# Mutating a helical minibinder against a DUF547 domain-containing protein

Target, a DUF547 domain-containing protein from Acidobacteriota (possibly one domain of it): MFHRVFRPAALVLAGGILLWPHAEELSAQQSATPTDVGMHAALDLVLDTYVREGLVYYRALRSERGRLDAYASNLDVPAASFERWSKPEQAAFWLNAYNAIVLRTVINAYPIKGTSSQYPSNSIQHVAGAFTRTHRIGGRLISLEAIEKQVLPTFDDPRMYFALGRGSLGGGRLRSEAFTAGRLEQQLSVVAAECVQRNECFRYDPDADRIEISPVFGWREAEFTRVWKGDPDTFAKRSPIELAVLQMVLPHVLPSEGRGLRRNTFAVSYSSYDWRLNDLTDGGPR

Starting binder: MSPVERLKAMLKKNKDLLDKIMELMRSEDPEYKEAVEDFLFLSKVVGEQYIHIMRNYPGERKEASKLFREAKKKLLDLIEELIEELS

The two are predicted to dock like this:
Amino acid sequence: MFHRVFRPAALVLAGGILLWPHAEELSAQQSATPTDVGMHAALDLVLDTYVREGLVYYRALRSERGRLDAYASNLDVPAASFERWSKPEQAAFWLNAYNAIVLRTVINAYPIKGTSSQYPSNSIQHVAGAFTRTHRIGGRLISLEAIEKQVLPTFDDPRMYFALGRGSLGGGRLRSEAFTAGRLEQQLSVVAAECVQRNECFRYDPDADRIEISPVFGWREAEFTRVWKGDPDTFAKRSPIELAVLQMVLPHVLPSEGRGLRRNTFAVSYSSYDWRLNDLTDGGPR
Amino acid sequence: MSPVERLKAMLKKNKDLLDKIMELMRSEDPEYKEAVEDFLFLSKVVGEQYIHIMRNYPGERKEASKLFREAKKKLLDLIEELIEELS
């Protein structure tokens, strides 16, 4: 009785592990696969060098800023050319431009030492005009705020709001790679998955029957709810933003967590946004 | 934490789920079915993290490959022991 019931499950466990990629196959692929970073090559190298799990060696980057500055100086691509780019090319460009400008904004003021009690003393929020000053990008004068509120909505992909490194711990995790048109879908899928699995945008406590969600969902509520309608039959009497959040997170939770959420009994609250600088000040890449 | 440190943490969680499944099966607790589904999901996510490291972090490839290979062997050895116990 015992071994008959559990033997199929044990074989299924083995099957799951046997599907793992082989190290030798990936090593061969990696040596043959070119990178497609294109114009973003300098930023890709900066992010790979100075960013670890969303934290930035800002002091080291400030000391060796030439590559970042060279990248930023090329962001004013002619509008006529830019308008002919594919939507994925445009989306990757705007995400990379935003993140590069944030990095430059921080290192221009580093170390940040604000005196207002409204924000942590090292916060980017103490940098005057950090999100509101304009830059020549993609043939226009535009601020970081305008990129987030006016440009990104045109791509109909709210995962992008968690791809923005806002110079803070509370934002989406800044990646150690540049976005590219060819990998954009995969990169944004990872952004969404990490946001859920690392509890950065979403935390589910099944024992408390509660979820906490990022304030970013509230800031961009119109954009999330326009694009993602969710499943109002399964999640009866939920608000539009709650339905949109569930649509984003359900593919990335454990199956047992998904079943728990589908009971539709959880309470919802917003977490507070952590404005501390995403600074990594120890040894660094050098 | 680095991408490799994240892989290491995910591999530990995957092992912990397997240990839980083995305990539930030995105690004949039907909750093992739910834990098996979670294990299979997390195993897929671990594989995706490994591919991500190998494609995007050349400086971490050797360490990631070693961790992944050792974890695969250990998990398969434990599953084979479990299958033998159930035979």
């Amino acid at each position: 009785m015992f071994h008959r019931v559990f033997r199929p499950a044990a074989l299924v466990l083995a099957g799951g592990i046997l599907l793992w990629p082989h190290a030798e196959e990936l090593s061969a692929q990696q040596s043959a696969t070119p990178t497609d970073v294109g114009m973003h090559a300098a930023l890709d190298l900066v992010l790979d060098t100075y960013v670890r799990e969303g934290l930035v060696y800002y002091r080291a980057l400030r000391s060796e800023r030439g590559r970042l500055d060279a990248y930023a100086s090329n962001l004013d691509v002619p509008a006529a050319s830019f308008e002919r780019w594919s939507k994925p090319e445009q989306a990757a460009f705007w995400l990379n431009a935003y993140n590069a400008i944030v990095l430059r904004t921080v290192i221009n003021a580093y170390p940040i030492k604000g005196t207002s009690s409204q924000y942590p003393s090292n916060s980017i929020q103490h940098v005057a005009g950090a999100f509101t000053r304009t830059h020549r990008i993609g043939g226009r004068l535009i601020s970081l705020e305008a990129i987030e509120k006016q440009v990104l909505p045109t791509f109909d992909d709210p995962r992008m709001y968690f791809a923005l490194g806002r110079g803070s711990l509370g934002g989406g995790r800044l990646r150690s790679e540049a976005f590219t048109a060819g990998r954009l879908e995969q990169q944004l899928s990872v952004v969404a998955a990490e946001c859920v699995q690392r509890n950065e945008c979403f935390r589910y406590d099944p024992d408390a029957d509660r979820i906490e969600i990022s304030p970013v969902f509230g800031w961009r509520e119109a954009e999330f709810t326009r694009v993602w309608k969710g499943d109002p039959d399964t999640f009866a009497k939920r608000s539009p933003i709650e339905l949109a959040v569930l649509q984003m997170v359900l593919p990335h939770v454990l199956p047992s967590e998904g079943r728990g959420l589908r009971r539709n009994t959880f309470a919802v609250s917003y977490s507070s946004y952590d404005w501390r600088l995403n600074d990594l000040t120890d040894g660094g890449p050098r | 934490m680095s991408p490799v440190e994240r892989l290491k943490a995910m591999l530990k969680k995957n092992k912990d789920l397997l240990d839980k499944i083995m305990e539930l099966m030995r105690s004949e607790d039907p909750e093992y079915k739910e834990a098996v589904e979670d294990f299979l999901f997390l195993s897929k996510v671990v594989g995706e993290q490994y591919i991500h490291i190998m494609r995007n972090y050349p400086g971490e490839r050797k360490e990631a490959s070693k961790l992944f290979r050792e974890a695969k062997k250990k998990l398969l050895d434990l599953i084979e022991e479990l299958i033998e116990e159930l035979s």

The binder has 87 residues and three helices. It meets a largely hydrophobic stretch near the target's N-terminus, including Phe6, Leu13 and Ile17 on a helix and Trp20 and Pro21 in the following loop. Its second helix also lies against target residues His252 to Arg259.

All structures and binding outcomes here are computed predictions, not laboratory measurements. Each trial mutates the current lead, meaning the best design so far, and is compared with it. Mutations always refer to the binder.

## Trial 1: Leu75→Ile

Q: Leu75, in helix 3, rests against target Ile17 and Trp20. Does Leu75→Ile enhance predicted affinity?

A: No, predicted affinity is comparable, and the current lead stays. Ile75 keeps target Ile17 but loses Trp20, perhaps tolerably because other binder residues also cover that ring.

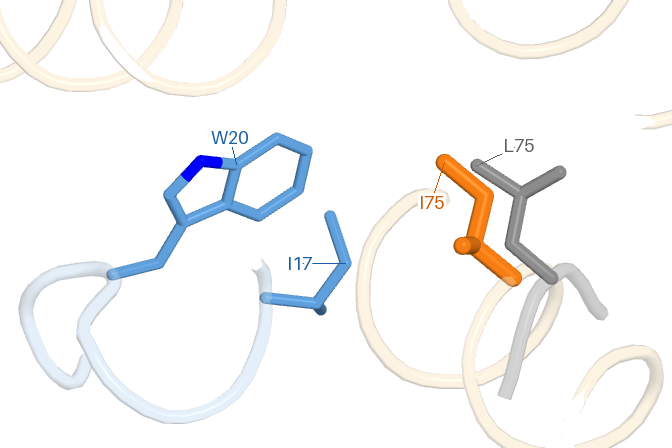
Leu75→Ile, with the old side chain in gray, the new in orange, and target Ile17 and Trp20 in blue. Here and below, any dashes link polar atoms that lie close in one sampled model; the text follows the consensus of the predictions, so the two can differ.

## Trial 2: Phe68→Tyr

Q: Phe68, in helix 3, lies against target Trp20 and Pro21. Does Phe68→Tyr weaken predicted binding?

A: No, predicted binding is about unchanged, and Phe68 stays. Tyrosine keeps both contacts and hydrogen-bonds to the target's Pro21 backbone, while binder Tyr50 loses Pro21. The changes may offset each other.

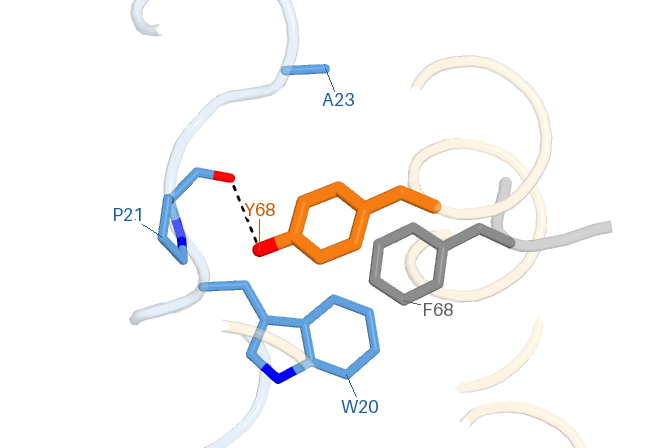
Phe68→Tyr beside target Trp20, Pro21 and Ala23.

## Trial 3: Val36→Leu and Asp38→Pro

Q: In helix 2, Val36 touches target Leu13, while Asp38 touches target Leu254 and hydrogen-bonds to Ser256. What is the verdict on Val36→Leu with Asp38→Pro?

A: Unfavourable, with far weaker predicted binding, so neither is kept. The variant cannot be placed reliably on the target. Proline probably disrupts the helix and its bonds to the target, though Leu36 may contribute.

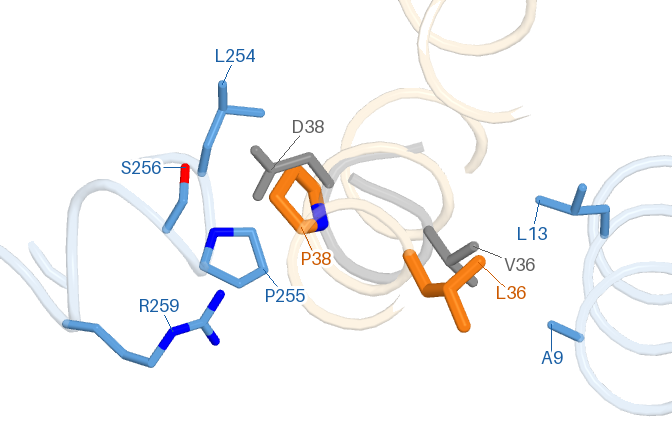
Asp38→Pro and Val36→Leu, overlaid on the earlier pose, with target Leu13, Leu254 and Ser256.

## Trial 4: Tyr32→Lys and Ser65→Met

Q: Tyr32, in helix 2, covers target Phe6 and Ala9, and Ser65, in helix 3, grazes target Ala23. Would dropping Tyr32→Lys with Ser65→Met mean missing a better predicted binder?

A: No, drop them; predicted binding declines sharply, leaving no dependable model of the complex. A charged lysine may suit this nonpolar patch poorly, but the two effects are not separated.

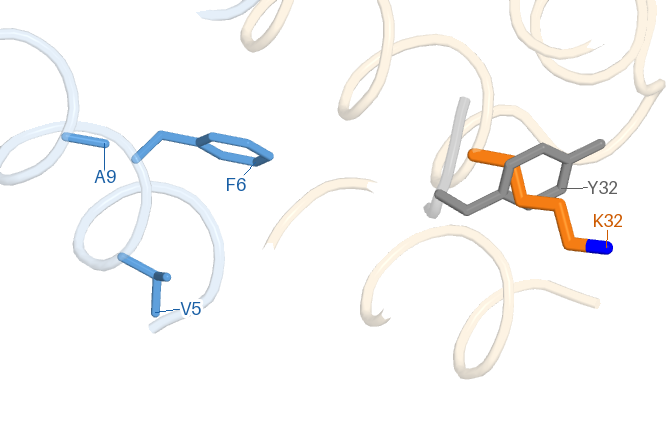
Tyr32→Lys beside target Val5, Phe6 and Ala9.

## Trial 5: Ala9→Lys and Phe41→Trp

Q: Ala9, in helix 1, has no consistent target contact, while Phe41, in helix 2, lies along target His252 to Pro255. Does Ala9→Lys with Phe41→Trp enhance predicted affinity?

A: Yes, predicted affinity is enhanced, and this becomes the current lead. Trp41 keeps the same partners, and Lys9 finds no lasting one. Binder Arg6 gains target Val190 and binder Lys13 gains target Leu254, while binder Leu86 loses target His3. The larger ring may cover the loop better, although neither mutation is tested alone.

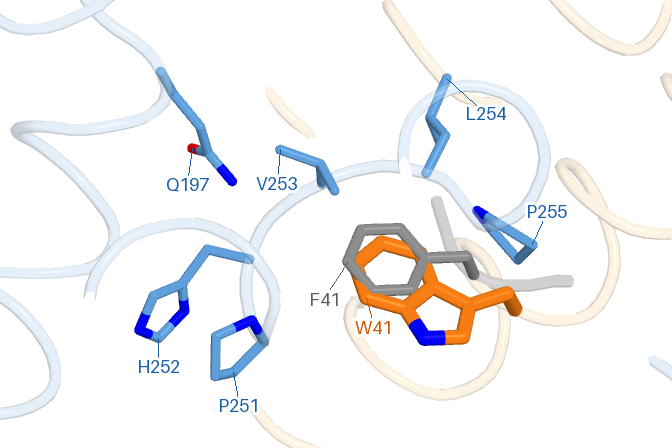
Phe41→Trp beside target Gln197 and Pro251 to Pro255.

## Trial 6: Tyr57→Glu

Q: Tyr57, in the loop after helix 2, touches and hydrogen-bonds to target Glu177. Does Tyr57→Glu weaken predicted binding?

A: Yes, predicted binding is far weaker, and Tyr57 stays. No trustworthy bound arrangement emerges. Losing the ring probably matters, and placing a carboxylate near target Glu177 may add repulsion.

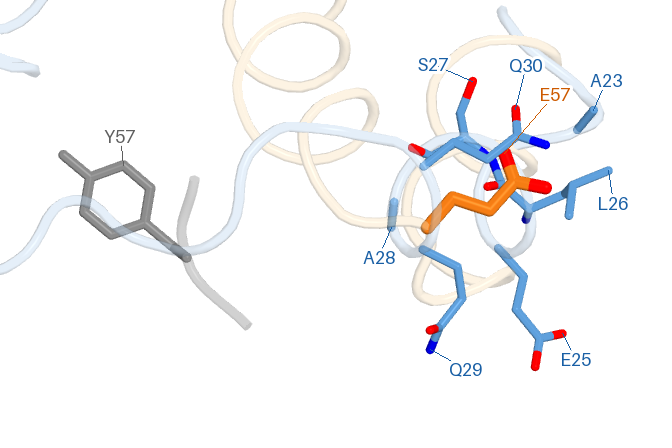
Tyr57→Glu, overlaid on the earlier pose, with target Ala23 and Glu25 to Gln30.

## Trial 7: Asp38→Glu and Val46→Ala

Q: In helix 2, Asp38 hydrogen-bonds to the backbone and side chain of target Ser256, and Val46 contacts target Trp20. What is the verdict on Asp38→Glu with Val46→Ala?

A: Unfavourable, with weaker predicted binding, so the current lead stays. The binder shifts: Glu38 only brushes target Arg67, Ala46 hardly reaches target Trp20, and binder Glu48 gains a hydrogen bond to target Thr35. Glutamate may be too long for the serine site, alanine too small for the ring, or both.

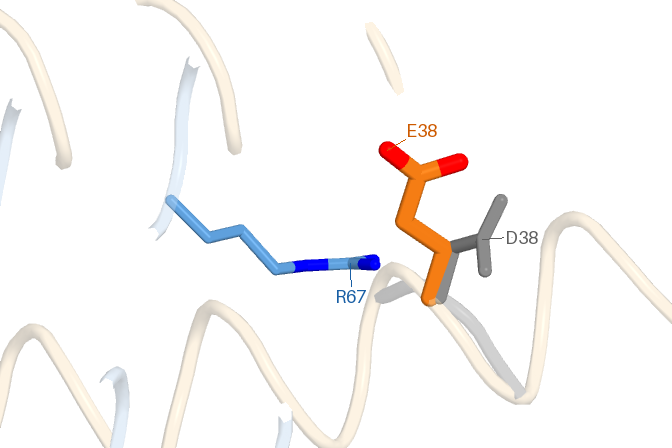
Asp38→Glu near target Arg67, with the old binder overlaid on the new pose.

## Trial 8: Glu37→His and Leu76→Ile

Q: Glu37, in helix 2, touches target Pro255 and forms a salt bridge with Arg259. Leu76, in helix 3, meets target Ile17 and Leu18. Would dropping Glu37→His with Leu76→Ile mean missing a better predicted binder?

A: No, drop them; predicted binding falls steeply. The binder's placement is too uncertain for contacts to explain why. Either histidine's ring or isoleucine's branching near the backbone could fit poorly.

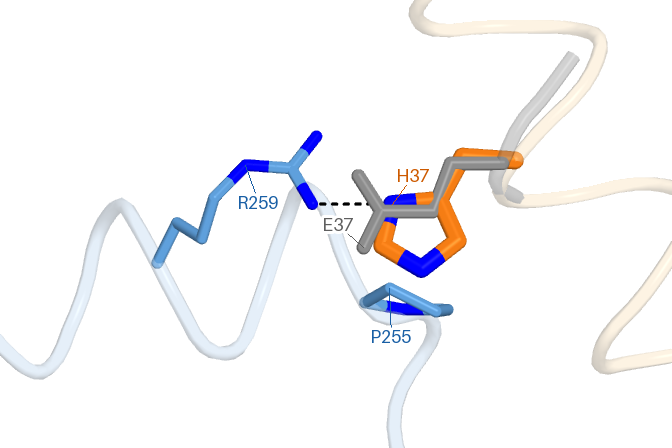
Glu37→His beside target Pro255 and Arg259.

## Trial 9: His52→Asn

Q: His52, in helix 2, leans on target Gln186. Does His52→Asn enhance predicted affinity?

A: Yes, predicted affinity is enhanced, and Asn52 joins the current lead. It only skims target Gln186, and the binder also loses some packing against target Leu254, Ser256 and Arg259. The contacts do not explain this gain.

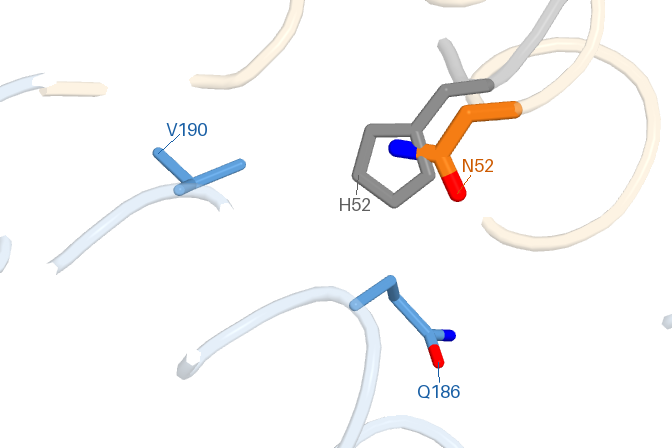
His52→Asn beside target Gln186 and Val190.

## Trial 10: Val36→Thr and Tyr57→Asn

Q: Val36, in helix 2, meets target Leu13. Loop residue Tyr57 hydrogen-bonds to target Glu177 and rests against Arg183. Does Val36→Thr with Tyr57→Asn weaken predicted binding?

A: Yes, predicted binding is weaker, and neither is kept. Thr36 retains its contact, but Asn57 scarcely reaches either partner. Together with Tyr57→Glu, this suggests that tyrosine's ring and reach matter, though Thr36 may share the cost.

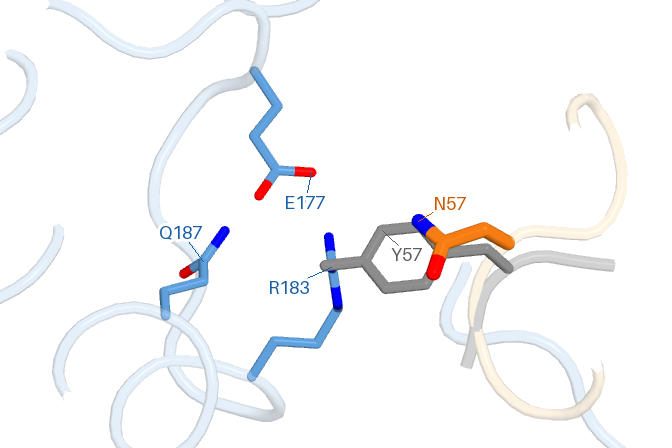
Tyr57→Asn beside target Glu177, Arg183 and Gln187.

## Trial 11: Arg6→Phe and Gly47→Lys

Q: Arg6, in helix 1, touches target Val190 and forms a salt bridge with Glu194. Gly47, in helix 2, grazes target Trp20 and Pro21. What is the verdict on Arg6→Phe with Gly47→Lys?

A: Favourable: predicted binding improves, and both enter the current lead. Binder Phe6 covers target Val190, Ala193 and Glu194, while Lys47 lies against target Trp20 and Pro21. Binder Met1 gains contacts, including a backbone hydrogen bond with target Leu174, as binder Asn56, Leu75 and Leu76 lose some. Added nonpolar packing from either new side chain may outweigh the lost salt bridge.

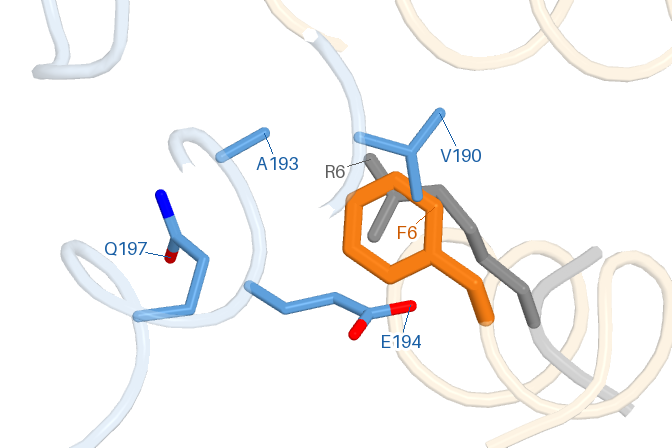
Arg6→Phe beside target Val190, Ala193, Glu194 and Gln197.

## Trial 12: Phe6→Val

Q: Binder Phe6, in helix 1, sits on target Val190, Ala193 and Glu194. Would dropping Phe6→Val mean missing a better predicted binder?

A: No, drop it; predicted binding declines greatly. Val6 makes only marginal contact, and binder Met1 loses its backbone hydrogen bonds to target Leu174 and Ser176. Hydrophobicity alone seems insufficient: the ring probably spans the gap and helps seat the binder's N-terminus.

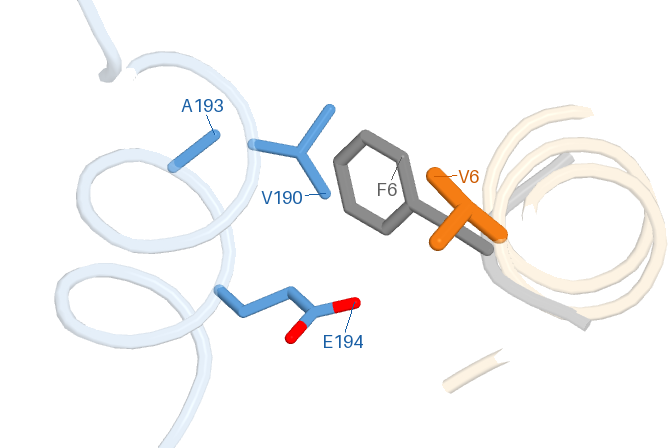
Phe6→Val beside target Val190, Ala193 and Glu194.

## Trial 13: Lys13→Thr and Asn56→Met

Q: Lys13, in helix 1, hydrogen-bonds to target Gln197 and touches Leu254. Asn56, in helix 2, brushes target Thr35 and Arg183. Does Lys13→Thr with Asn56→Met enhance predicted affinity?

A: No, predicted affinity is comparable, and the current lead stays. Thr13 has no persistent partner, while Met56 settles against target Thr33, Arg183 and Gln186 and makes a backbone hydrogen bond to Arg183. Gain and loss may cancel.

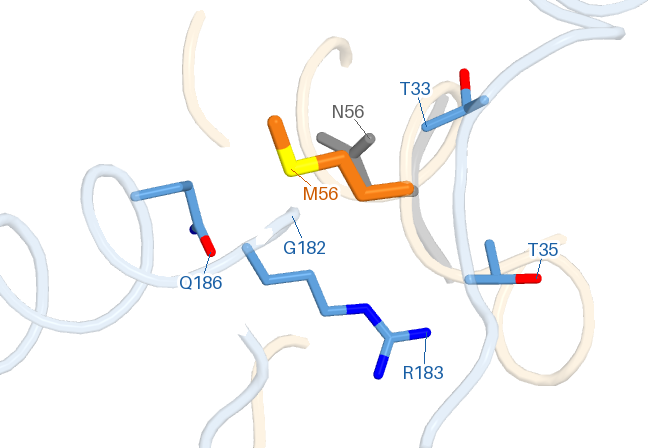
Asn56→Met beside target Thr33, Thr35, Arg183 and Gln186.

## Trial 14: Asp38→Ile and Phe68→Met

Q: Asp38, in helix 2, touches target Leu254 and hydrogen-bonds to Ser256. Phe68, in helix 3, meets target Trp20 and Pro21. Does Asp38→Ile with Phe68→Met weaken predicted binding?

A: Yes, predicted binding is far weaker, and neither is kept. The bound geometry is unresolved. Isoleucine's side chain cannot hydrogen-bond, which fits a preference for aspartate here, but losing the Phe68 ring could also matter.

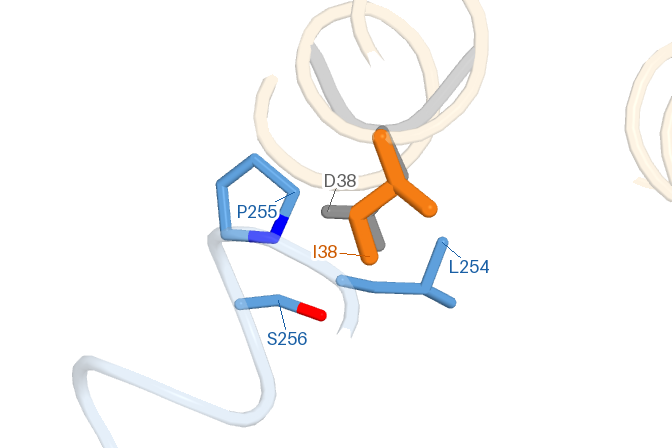
Asp38→Ile, overlaid on the earlier pose, with target Leu254, Pro255 and Ser256.

## Trial 15: Glu5→Gln and Tyr32→Asn

Q: Glu5, in helix 1, contacts target Arg52 and the like-charged Glu53, hydrogen-bonding to the latter's backbone. Tyr32, in helix 2, covers target Phe6 and Ala9. What is the verdict on Glu5→Gln with Tyr32→Asn?

A: Unfavourable, with far weaker predicted binding, so the current lead stays. Both new residues make only faint contact, and binder Glu28 also loses target Phe6. Any relief of charge repulsion seems outweighed by lost packing and hydrogen bonding, with each mutation's share unknown.

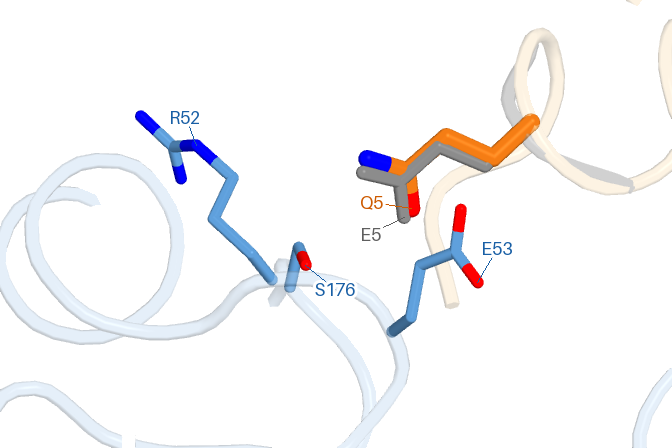
Glu5→Gln beside target Arg52, Glu53 and Ser176.

## Trial 16: Glu37→Gln

Q: Glu37, in helix 2, touches target Pro255 and pairs with the charge of target Arg259. Would dropping Glu37→Gln mean missing a better predicted binder?

A: No, it is predicted to bind about the same, and Glu37 stays. Gln37 hydrogen-bonds to target Arg259, while binder Leu75 and Leu76 regain target Ile17 and Ala14, respectively. A neutral hydrogen bond apparently can replace this salt bridge.

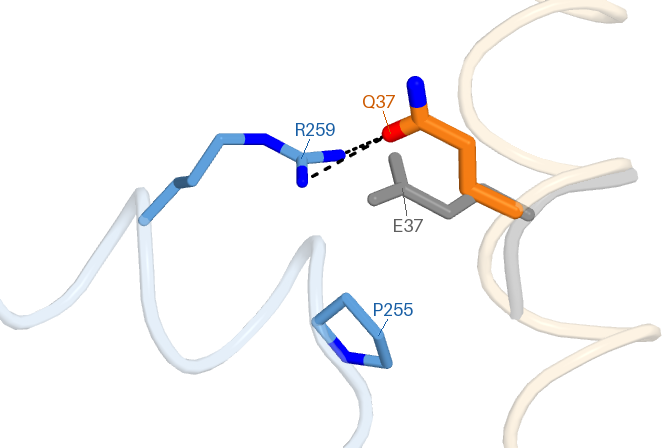
Glu37→Gln beside target Pro255 and Arg259.

## What this target wants from a binder

The best design overall: MSPVEFLKKMLKKNKDLLDKIMELMRSEDPEYKEAVEDFLWLSKVVKEQYINIMRNYPGERKEASKLFREAKKKLLDLIEELIEELS

It carries Arg6→Phe, Ala9→Lys, Phe41→Trp, Gly47→Lys and His52→Asn. Its predicted binding is far better than the starting binder's, and its interface is modelled with confidence.

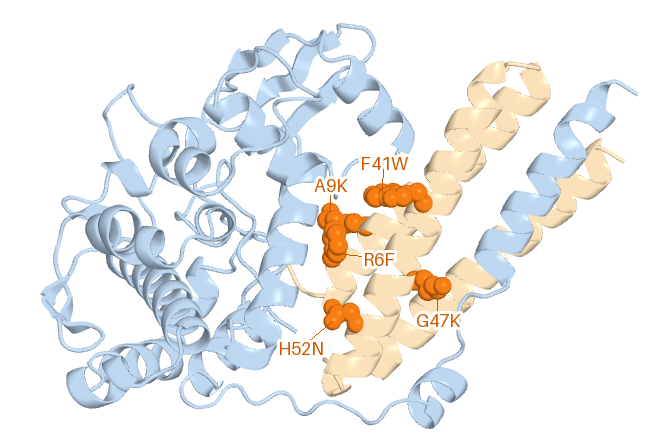
The final complex, with the target in pale blue, the binder in pale orange, and side chains that differ from the start as orange spheres.

The predictions favour large aromatic side chains at binder positions 6 and 57, where single mutations give the clearest evidence: phenylalanine against target Val190 and Ala193, and tyrosine reaching target Glu177 and Arg183. They also prefer asparagine to histidine at binder position 52, for unclear reasons.

Paired mutations suggest, less firmly, keeping binder Asp38 for hydrogen bonds to target Ser256, Tyr32 over target Phe6, Trp41 along the target's His252 loop, and Lys47 against target Trp20. Binder Lys9 ends up in a salt bridge with target Glu53. Nonpolar binder residues line the target's N-terminal helix, and the conservative mutations Leu75→Ile, Phe68→Tyr and Glu37→Gln are each tolerated.

The predictions argue against replacing the rings at binder positions 6, 32 and 57 with smaller or charged side chains, especially an acid at 57. They also discourage proline, a nonpolar residue or even a longer acid at position 38.